The starting design is an antibody Fv that sits against a set of strands and neighbouring loops on an L,D-TPase catalytic domain-containing protein.

Target sequence: MPNYQIYIYTASRLLELYKDNQRIRSYPIAVGKKSTPTPPGNYYIATKTMQPGGVFGTRWLGLSIPYYGIHGTNNPMSIGQAVSKGCIRMYNHDVEELYQIIETETPVIIQA

Starting design: VH: EVKLEESGAELVRPGASVTLSCAASGYDITSRILHWVKQPPVGGLEWIGTLFPRVDFTAYNQNFKGRATLTADKSSSTAYMELRSLTSEDSAVYYCTRRVRIYSSDQKDSSLYYWGQGTSVTVSS VL: DIQMTQSPSSLSASLGGKVTITCQSSQDISGHLGWYQHKPGKGPRLLIHYASILAPDIPSRFSGSGSGRDYSFSISNLEPEDTATYYCLQYGQTPLTFGAGTKLELK

Modelled complex:
């Protein structure tokens, strides 16, 4: 089984997907605003939900800390900006691809 | 076949520490998340904490934070839980447990499937 | 923290019958709910995960349903081996929390 890892770079607003230590995808993301930043640290995908709806778009990938996740959006103009309350937003088509590739227990490393 | 084998029963004095072990066979214990769960003699089951050795991740229930430490040893494929400053309220059966992978087209997540047999800890004065 | 309210606390039922147990969560858990059978001297046994999916090697007379905050679990065609305590578990967020349990006895 391939070892997938997700790296989130809040300064550059990118999510990178690694397979066996080789980057295979790079996605633009929205991250937390200065007053409610996306917390740096080592996490993992704890839960996966299809069609969460509304502001969460088409997919939800819950992190190992409560109330934080990687999700789609109903506001695609926000992608690339530091505008959320801490969650990571993706275009719906991007998060749908990511959701299909990774499983729960996939590591997620968040850094600047 | 995945199996989790826990250490034997413990009788300890108040204020002491105990270290429980959970040996994995059929997989590498460092490759998967492991949870620890407390079963008191009366009342419901209580989650203690989570260990994911692959990324050096731990999380603890606030009721155990500062008193519990979760570790693992890759070479022996064994996880450990140290519980310190024991009181009679810590008398319980302690389980290690992990998720099962369910392959499905909708890729839904799973709950805790593999359980150790439990370790009984008795704290007596 | 998410509280799980499980009812009833105990049940008595006849062989070949059917029982239903419910759990209500204090928050929406989006189907992240498992049902467990627990017998003295043994570890818990997963029966149902993700609200409605049978765990490996579990007979189809066990079933689960629900969404959001409201979940139910049923055992049909009750057998003597079904005498046990049953628990729900939410695993949608930490801390993981269990229902208080339902003790099932067969006459």

Numbering runs sequentially along each chain, and residues labelled heavy or light belong to the antibody. All structures and outcomes here are computed rather than measured, with each effect judged by comparing the scores of predicted interfaces.

Heavy Ile33 in CDR-H1 and Phe52 in CDR-H2 lie against target Tyr44 and Glu105. Also in CDR-H2, heavy Phe57 covers target Tyr44 and Ser64, while heavy Arg54 and Val55 reach target Pro107. CDR-H3 supplies hydrogen bonds to the target backbone and a salt bridge from heavy Arg101 to target Glu103. Light His32 rests on target Thr47. This design is the first incumbent, the best so far, on which each mutant is built and against which it is judged.

Heavy Arg32→Tyr ranks far lower. The arginine, in CDR-H1, only grazes target Glu105, and the mutant cannot be placed with confidence. So faint a contact hardly explains the drop, though a positive charge may matter beside this acidic residue.

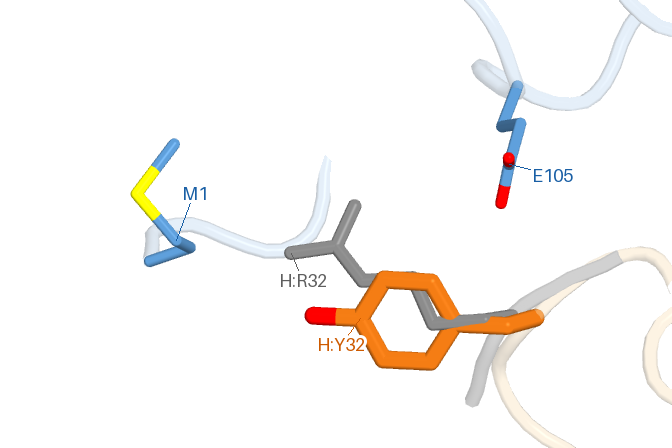
Heavy Arg32→Tyr near target Met1 and Glu105, with the old side chain gray, the new one orange and target residues blue. Each close-up shows one of several predicted models, with close polar atoms joined by dashes; the text follows the consensus of the predictions, so the two can differ.

Heavy Arg54→Gly is inferior by the score. The arginine lies against target Asn3 and Pro107 and hydrogen-bonds to the backbone of target Tyr4. Glycine has no side chain to do this and may also loosen the loop, although the mutant's pose is too uncertain to show either effect.

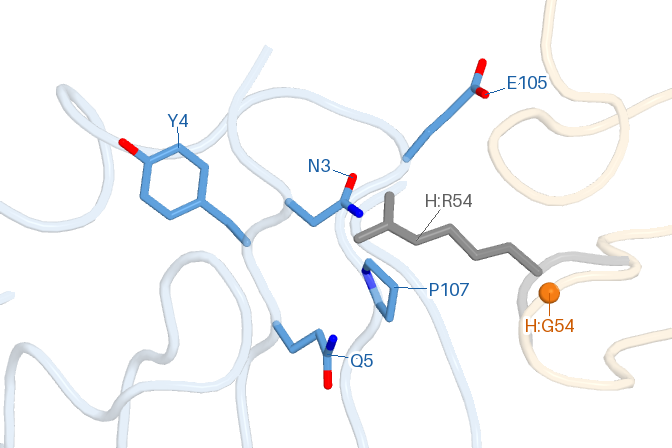
Heavy Arg54→Gly beside target Asn3, Tyr4 and Pro107.

Heavy Phe57→Leu is predicted to destabilize the complex. No reliable pose emerges. Leucine remains hydrophobic, but its branched tip probably covers target Tyr44 and Ser64 less well than a flat ring.

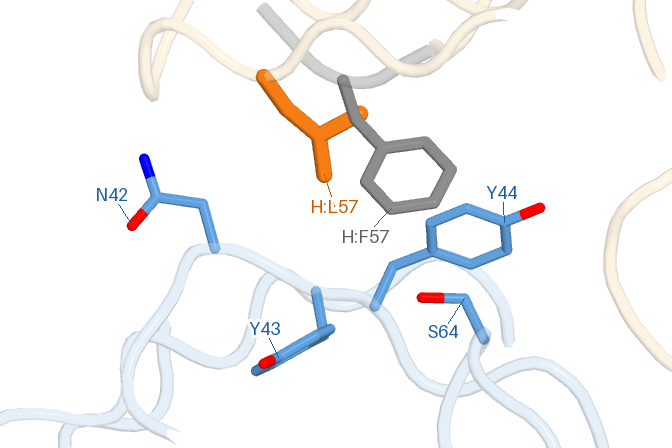
Heavy Phe57→Leu with target Tyr43, Tyr44 and Ser64.

Heavy Thr58→Ile + heavy Gln107→Glu ranks much lower, again without a dependable pose. The threonine has no lasting target contact, whereas the glutamine, in CDR-H3, touches target Gln100 and hydrogen-bonds to its backbone. Glutamate would lose the amide donor and bring negative charge near target Glu103, but the two substitutions cannot be judged separately.

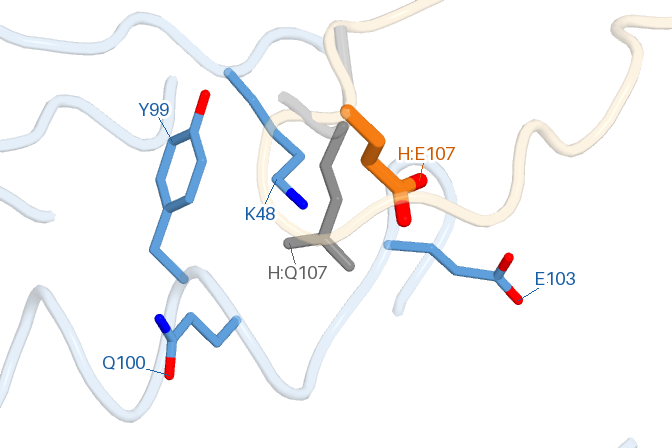
Heavy Gln107→Glu near target Tyr99, Gln100 and Glu103.

With light Tyr91→Asp + light Thr94→Tyr, the mutant is far inferior by the score. These CDR-L3 residues originally just brush target Thr47 and Pro66, respectively. The mutant's placement is unresolved, so the contacts cannot tell whether the new charge, the new bulk or both are responsible.

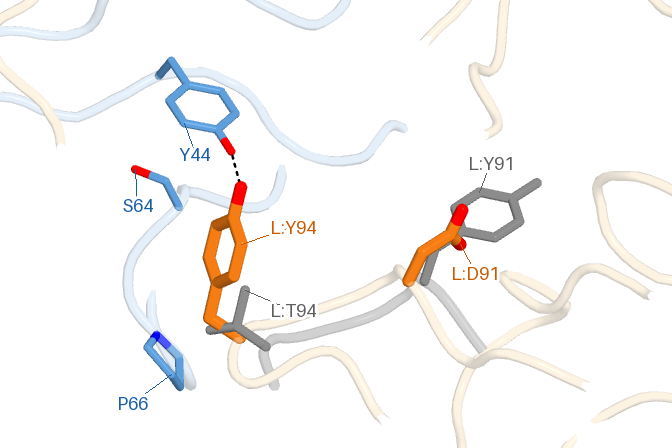
Light Tyr91→Asp and Thr94→Tyr with target Tyr44, Ser64 and Pro66.

Heavy Ile33→Met + heavy Phe57→Trp is predicted to destabilize the complex severely. Both original residues meet target Tyr44, and both replacements reach further. Crowding is plausible, but there is no trustworthy pose to confirm it or to single out either substitution.

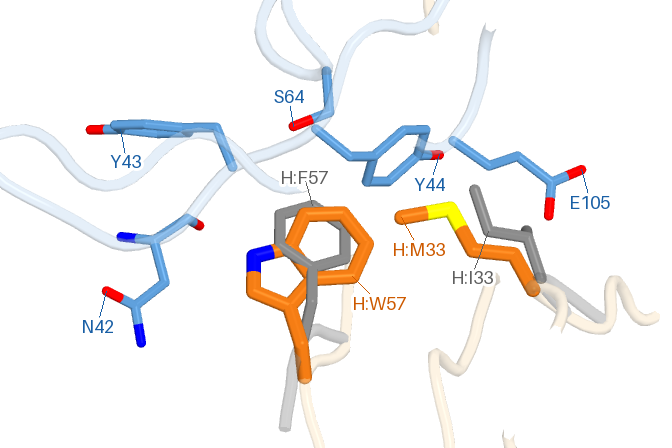
Heavy Ile33→Met and Phe57→Trp, laid onto the earlier design's pose, near target Tyr44, Ser64 and Glu105.

Light Thr94→Pro ranks higher and becomes the incumbent. Where threonine only skims target Pro66, proline settles against target Ser64 in the same loop. Light Gln93 gains contact with target Tyr67, while heavy Phe52 loses its contact with target Glu105. Proline restricts the backbone, so it may hold CDR-L3 in a shape that fits this loop.

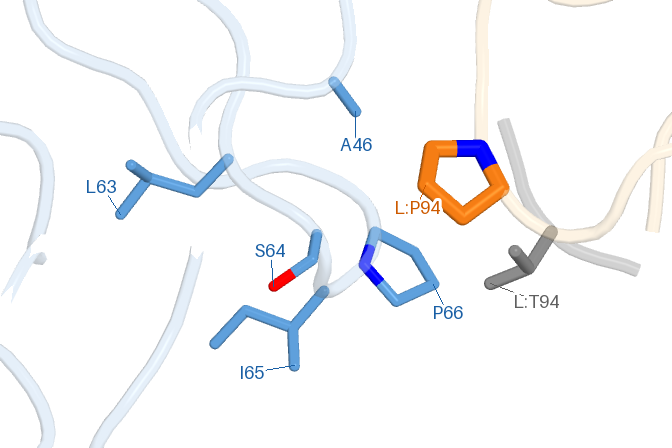
Light Thr94→Pro beside target Ser64, Ile65 and Pro66.

Light Gly92→Asp ranks below the new incumbent. Like the glycine, aspartate makes only glancing contact with target Thr47. Heavy Arg32 gains a salt bridge to target Glu103, but light Pro94 comes away from target Ser64, which suggests that the added side chain disturbs the fit of CDR-L3.

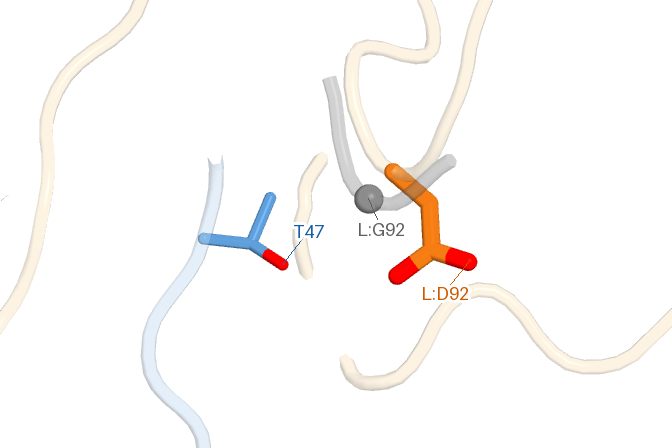
Light Gly92→Asp next to target Thr47.

Heavy Ile33→Ala + heavy Ser105→Gln is far superior by the score, and both substitutions are carried forward. Alanine retains the contact with target Tyr44 and the backbone hydrogen bond to target Glu105, but no longer packs against that glutamate. Heavy Arg32 now forms a salt bridge with target Glu105, heavy Phe52 returns to it, and heavy Val55 reaches target Tyr43. In exchange, heavy Phe52 leaves target Pro107, and heavy Arg54 and Val55 lose hydrogen bonds to target Tyr4 and Asn42.

The smaller side chain may let its neighbours close in around the glutamate. Heavy position 105 has no stable target contact before or after, but it could influence the shape of CDR-H3, so the credit belongs to the pair.

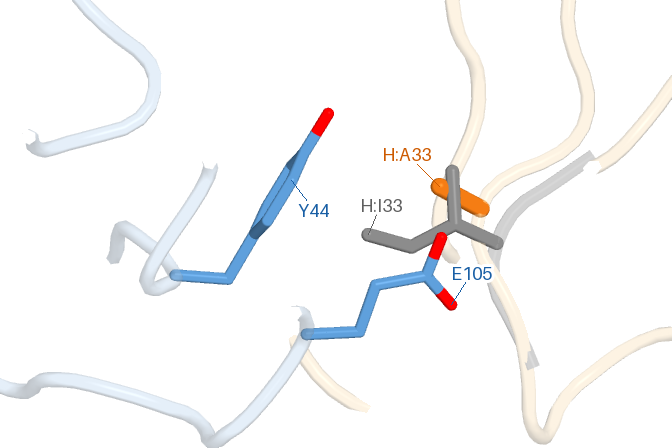
Heavy Ile33→Ala with target Tyr44 and Glu105.

Heavy Asp106→Glu leaves the ranking essentially unchanged and is not adopted. The aspartate makes marginal contact with target Tyr99, and the longer glutamate finds no consistent partner. Keeping the charge at this peripheral CDR-H3 position appears to matter little either way when only the length changes.

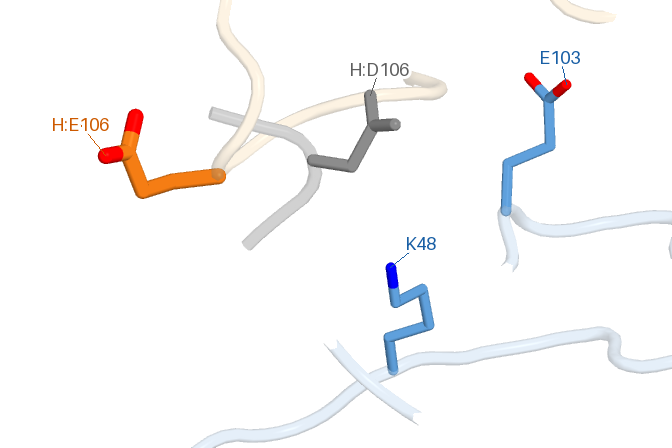
Heavy Asp106→Glu near target Lys48 and Glu103.

Heavy Arg32→Tyr + light Tyr50→Asp ranks lower. In this incumbent the arginine forms salt bridges with target Glu103 and Glu105, whereas tyrosine merely brushes the latter. Light position 50, in CDR-L2, stays clear of the target, and heavy Gln107 loses contact with target Tyr99. Heavy Arg54 and Val55 recover their hydrogen bonds, evidently without making up the difference. The lost charge pairing is a likely cause, given the earlier result for this tyrosine alone, though the light substitution may contribute.

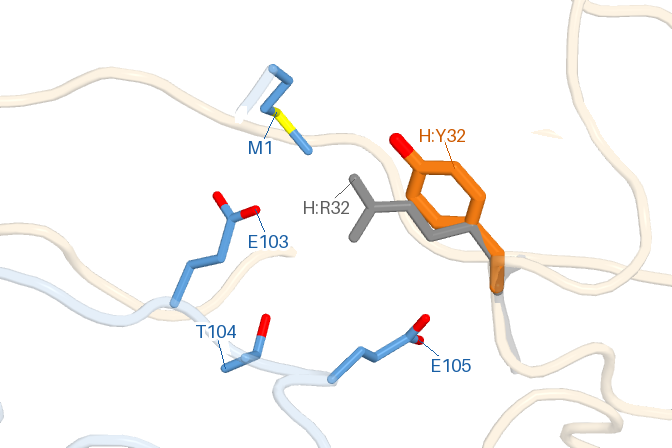
Heavy Arg32→Tyr facing target Glu103 and Glu105.

A large predicted destabilization follows heavy Phe57→Val. The ring spans target Tyr43, Tyr44 and Ser64, but valine packs only against target Asn42. Heavy Ala33 also loses target Tyr44, and heavy Val55 loses target Asn42 and Tyr43, even as heavy Arg54 regains contacts near the target's N-terminus. Together with the leucine result, this suggests that a broad ring supports the surrounding packing.

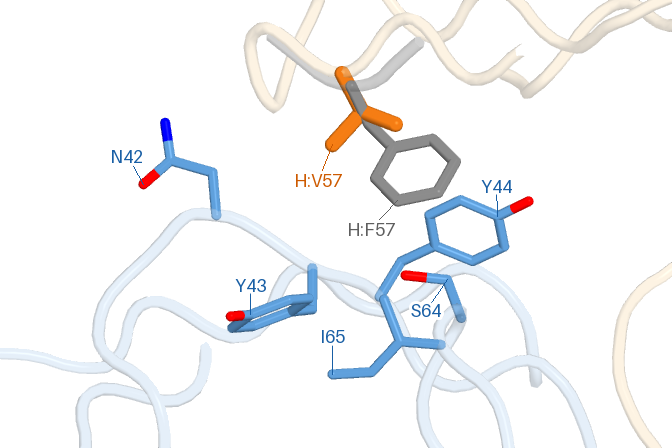
Heavy Phe57→Val with target Asn42, Tyr43, Tyr44 and Ser64.

Light Pro94→Asp ranks far below the incumbent. Proline now nestles against target Ser64, Ile65 and Pro66, while aspartate scarcely reaches the serine and proline. Heavy Gln107 also slips off target Tyr99. A more flexible, charged residue probably suits this uncharged stretch of loop poorly.

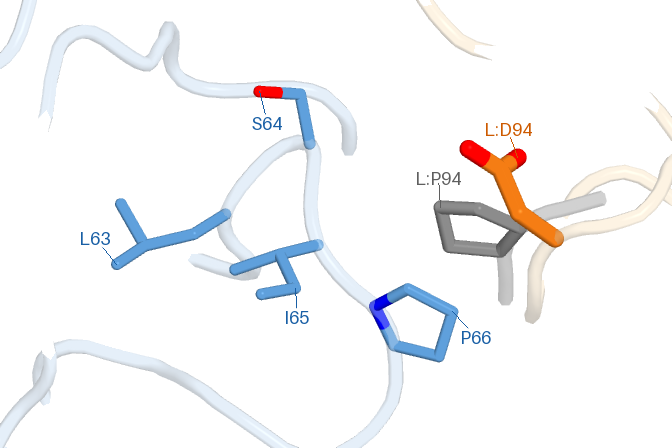
Light Pro94→Asp beside target Ser64, Ile65 and Pro66.

Heavy Thr50→Met is markedly inferior by the score. Methionine turns the threonine's faint touch on target Tyr44 into real packing, but heavy Ala33 loses that same tyrosine and heavy Gln107 loses target Tyr99. The longer CDR-H2 side chain seems to act as a wedge, making its own contact at the expense of others.

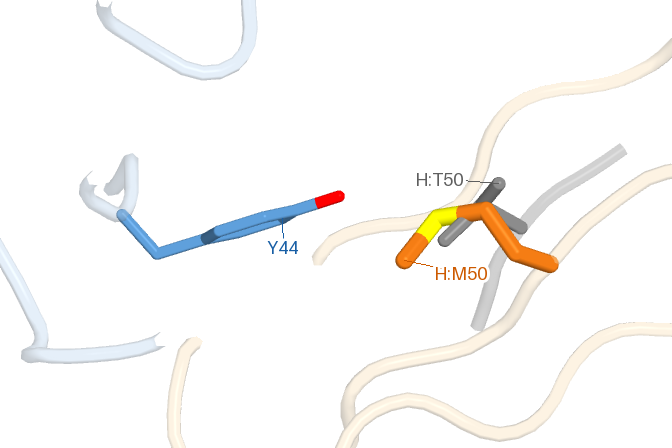
Heavy Thr50→Met against target Tyr44.

Heavy Phe52→His + heavy Phe57→His is predicted to destabilize the complex substantially. The histidines keep the phenylalanines' partners and add hydrogen bonds, heavy His52 to the backbone of target Glu105 and heavy His57 to target Ser64. However, heavy Arg32 loses its salt bridge to target Glu105, and heavy Val55 leaves target Tyr43 and Tyr44. Polar rings cost more to bury, which may outweigh the new bonds, though their separate shares are unknown.

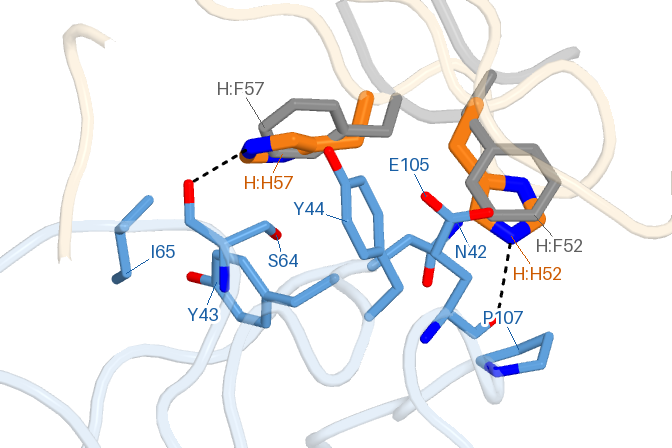
Heavy Phe52→His and Phe57→His with target Tyr43, Tyr44, Ser64 and Glu105.

The best design overall carries light Thr94→Pro + heavy Ile33→Ala + heavy Ser105→Gln. It ranks far higher than the start, and its interface is predicted with confidence.

Final design: VH: EVKLEESGAELVRPGASVTLSCAASGYDITSRALHWVKQPPVGGLEWIGTLFPRVDFTAYNQNFKGRATLTADKSSSTAYMELRSLTSEDSAVYYCTRRVRIYSQDQKDSSLYYWGQGTSVTVSS VL: DIQMTQSPSSLSASLGGKVTITCQSSQDISGHLGWYQHKPGKGPRLLIHYASILAPDIPSRFSGSGSGRDYSFSISNLEPEDTATYYCLQYGQPPLTFGAGTKLELK

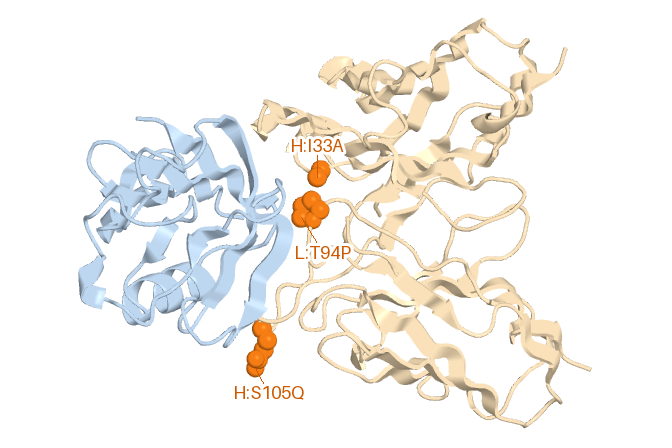
The final complex, with the target pale blue, the antibody pale orange and the side chains that differ from the start as orange spheres.

For this target, the predictions favor a close, nonpolar fit around its Tyr43 and Tyr44, supplied by phenylalanines at heavy 52 and 57 and valine at heavy 55. Small residues appear to suit heavy 33 and 50, although the alanine at 33 was tested only alongside heavy Gln105. Target Glu103 and Glu105 are best met by positive charge, here heavy Arg32 and Arg101, and the target's Ser64–Pro66 loop by a compact proline at light 94, with glycine kept at light 92. Heavy Arg99, heavy Asp109 and light His32 complete the interface through hydrogen bonds to the backbone of target Ala46 and Lys48, but none was varied.

The predictions disfavor aliphatic or polar replacements for the CDR-H2 phenylalanines, extra bulk beside target Tyr44, loss of the arginine at heavy 32 or 54, and aspartate at light 92 or 94. A new contact is a poor guide on its own, since several mutants gain one while disturbing the packing around it and rank lower.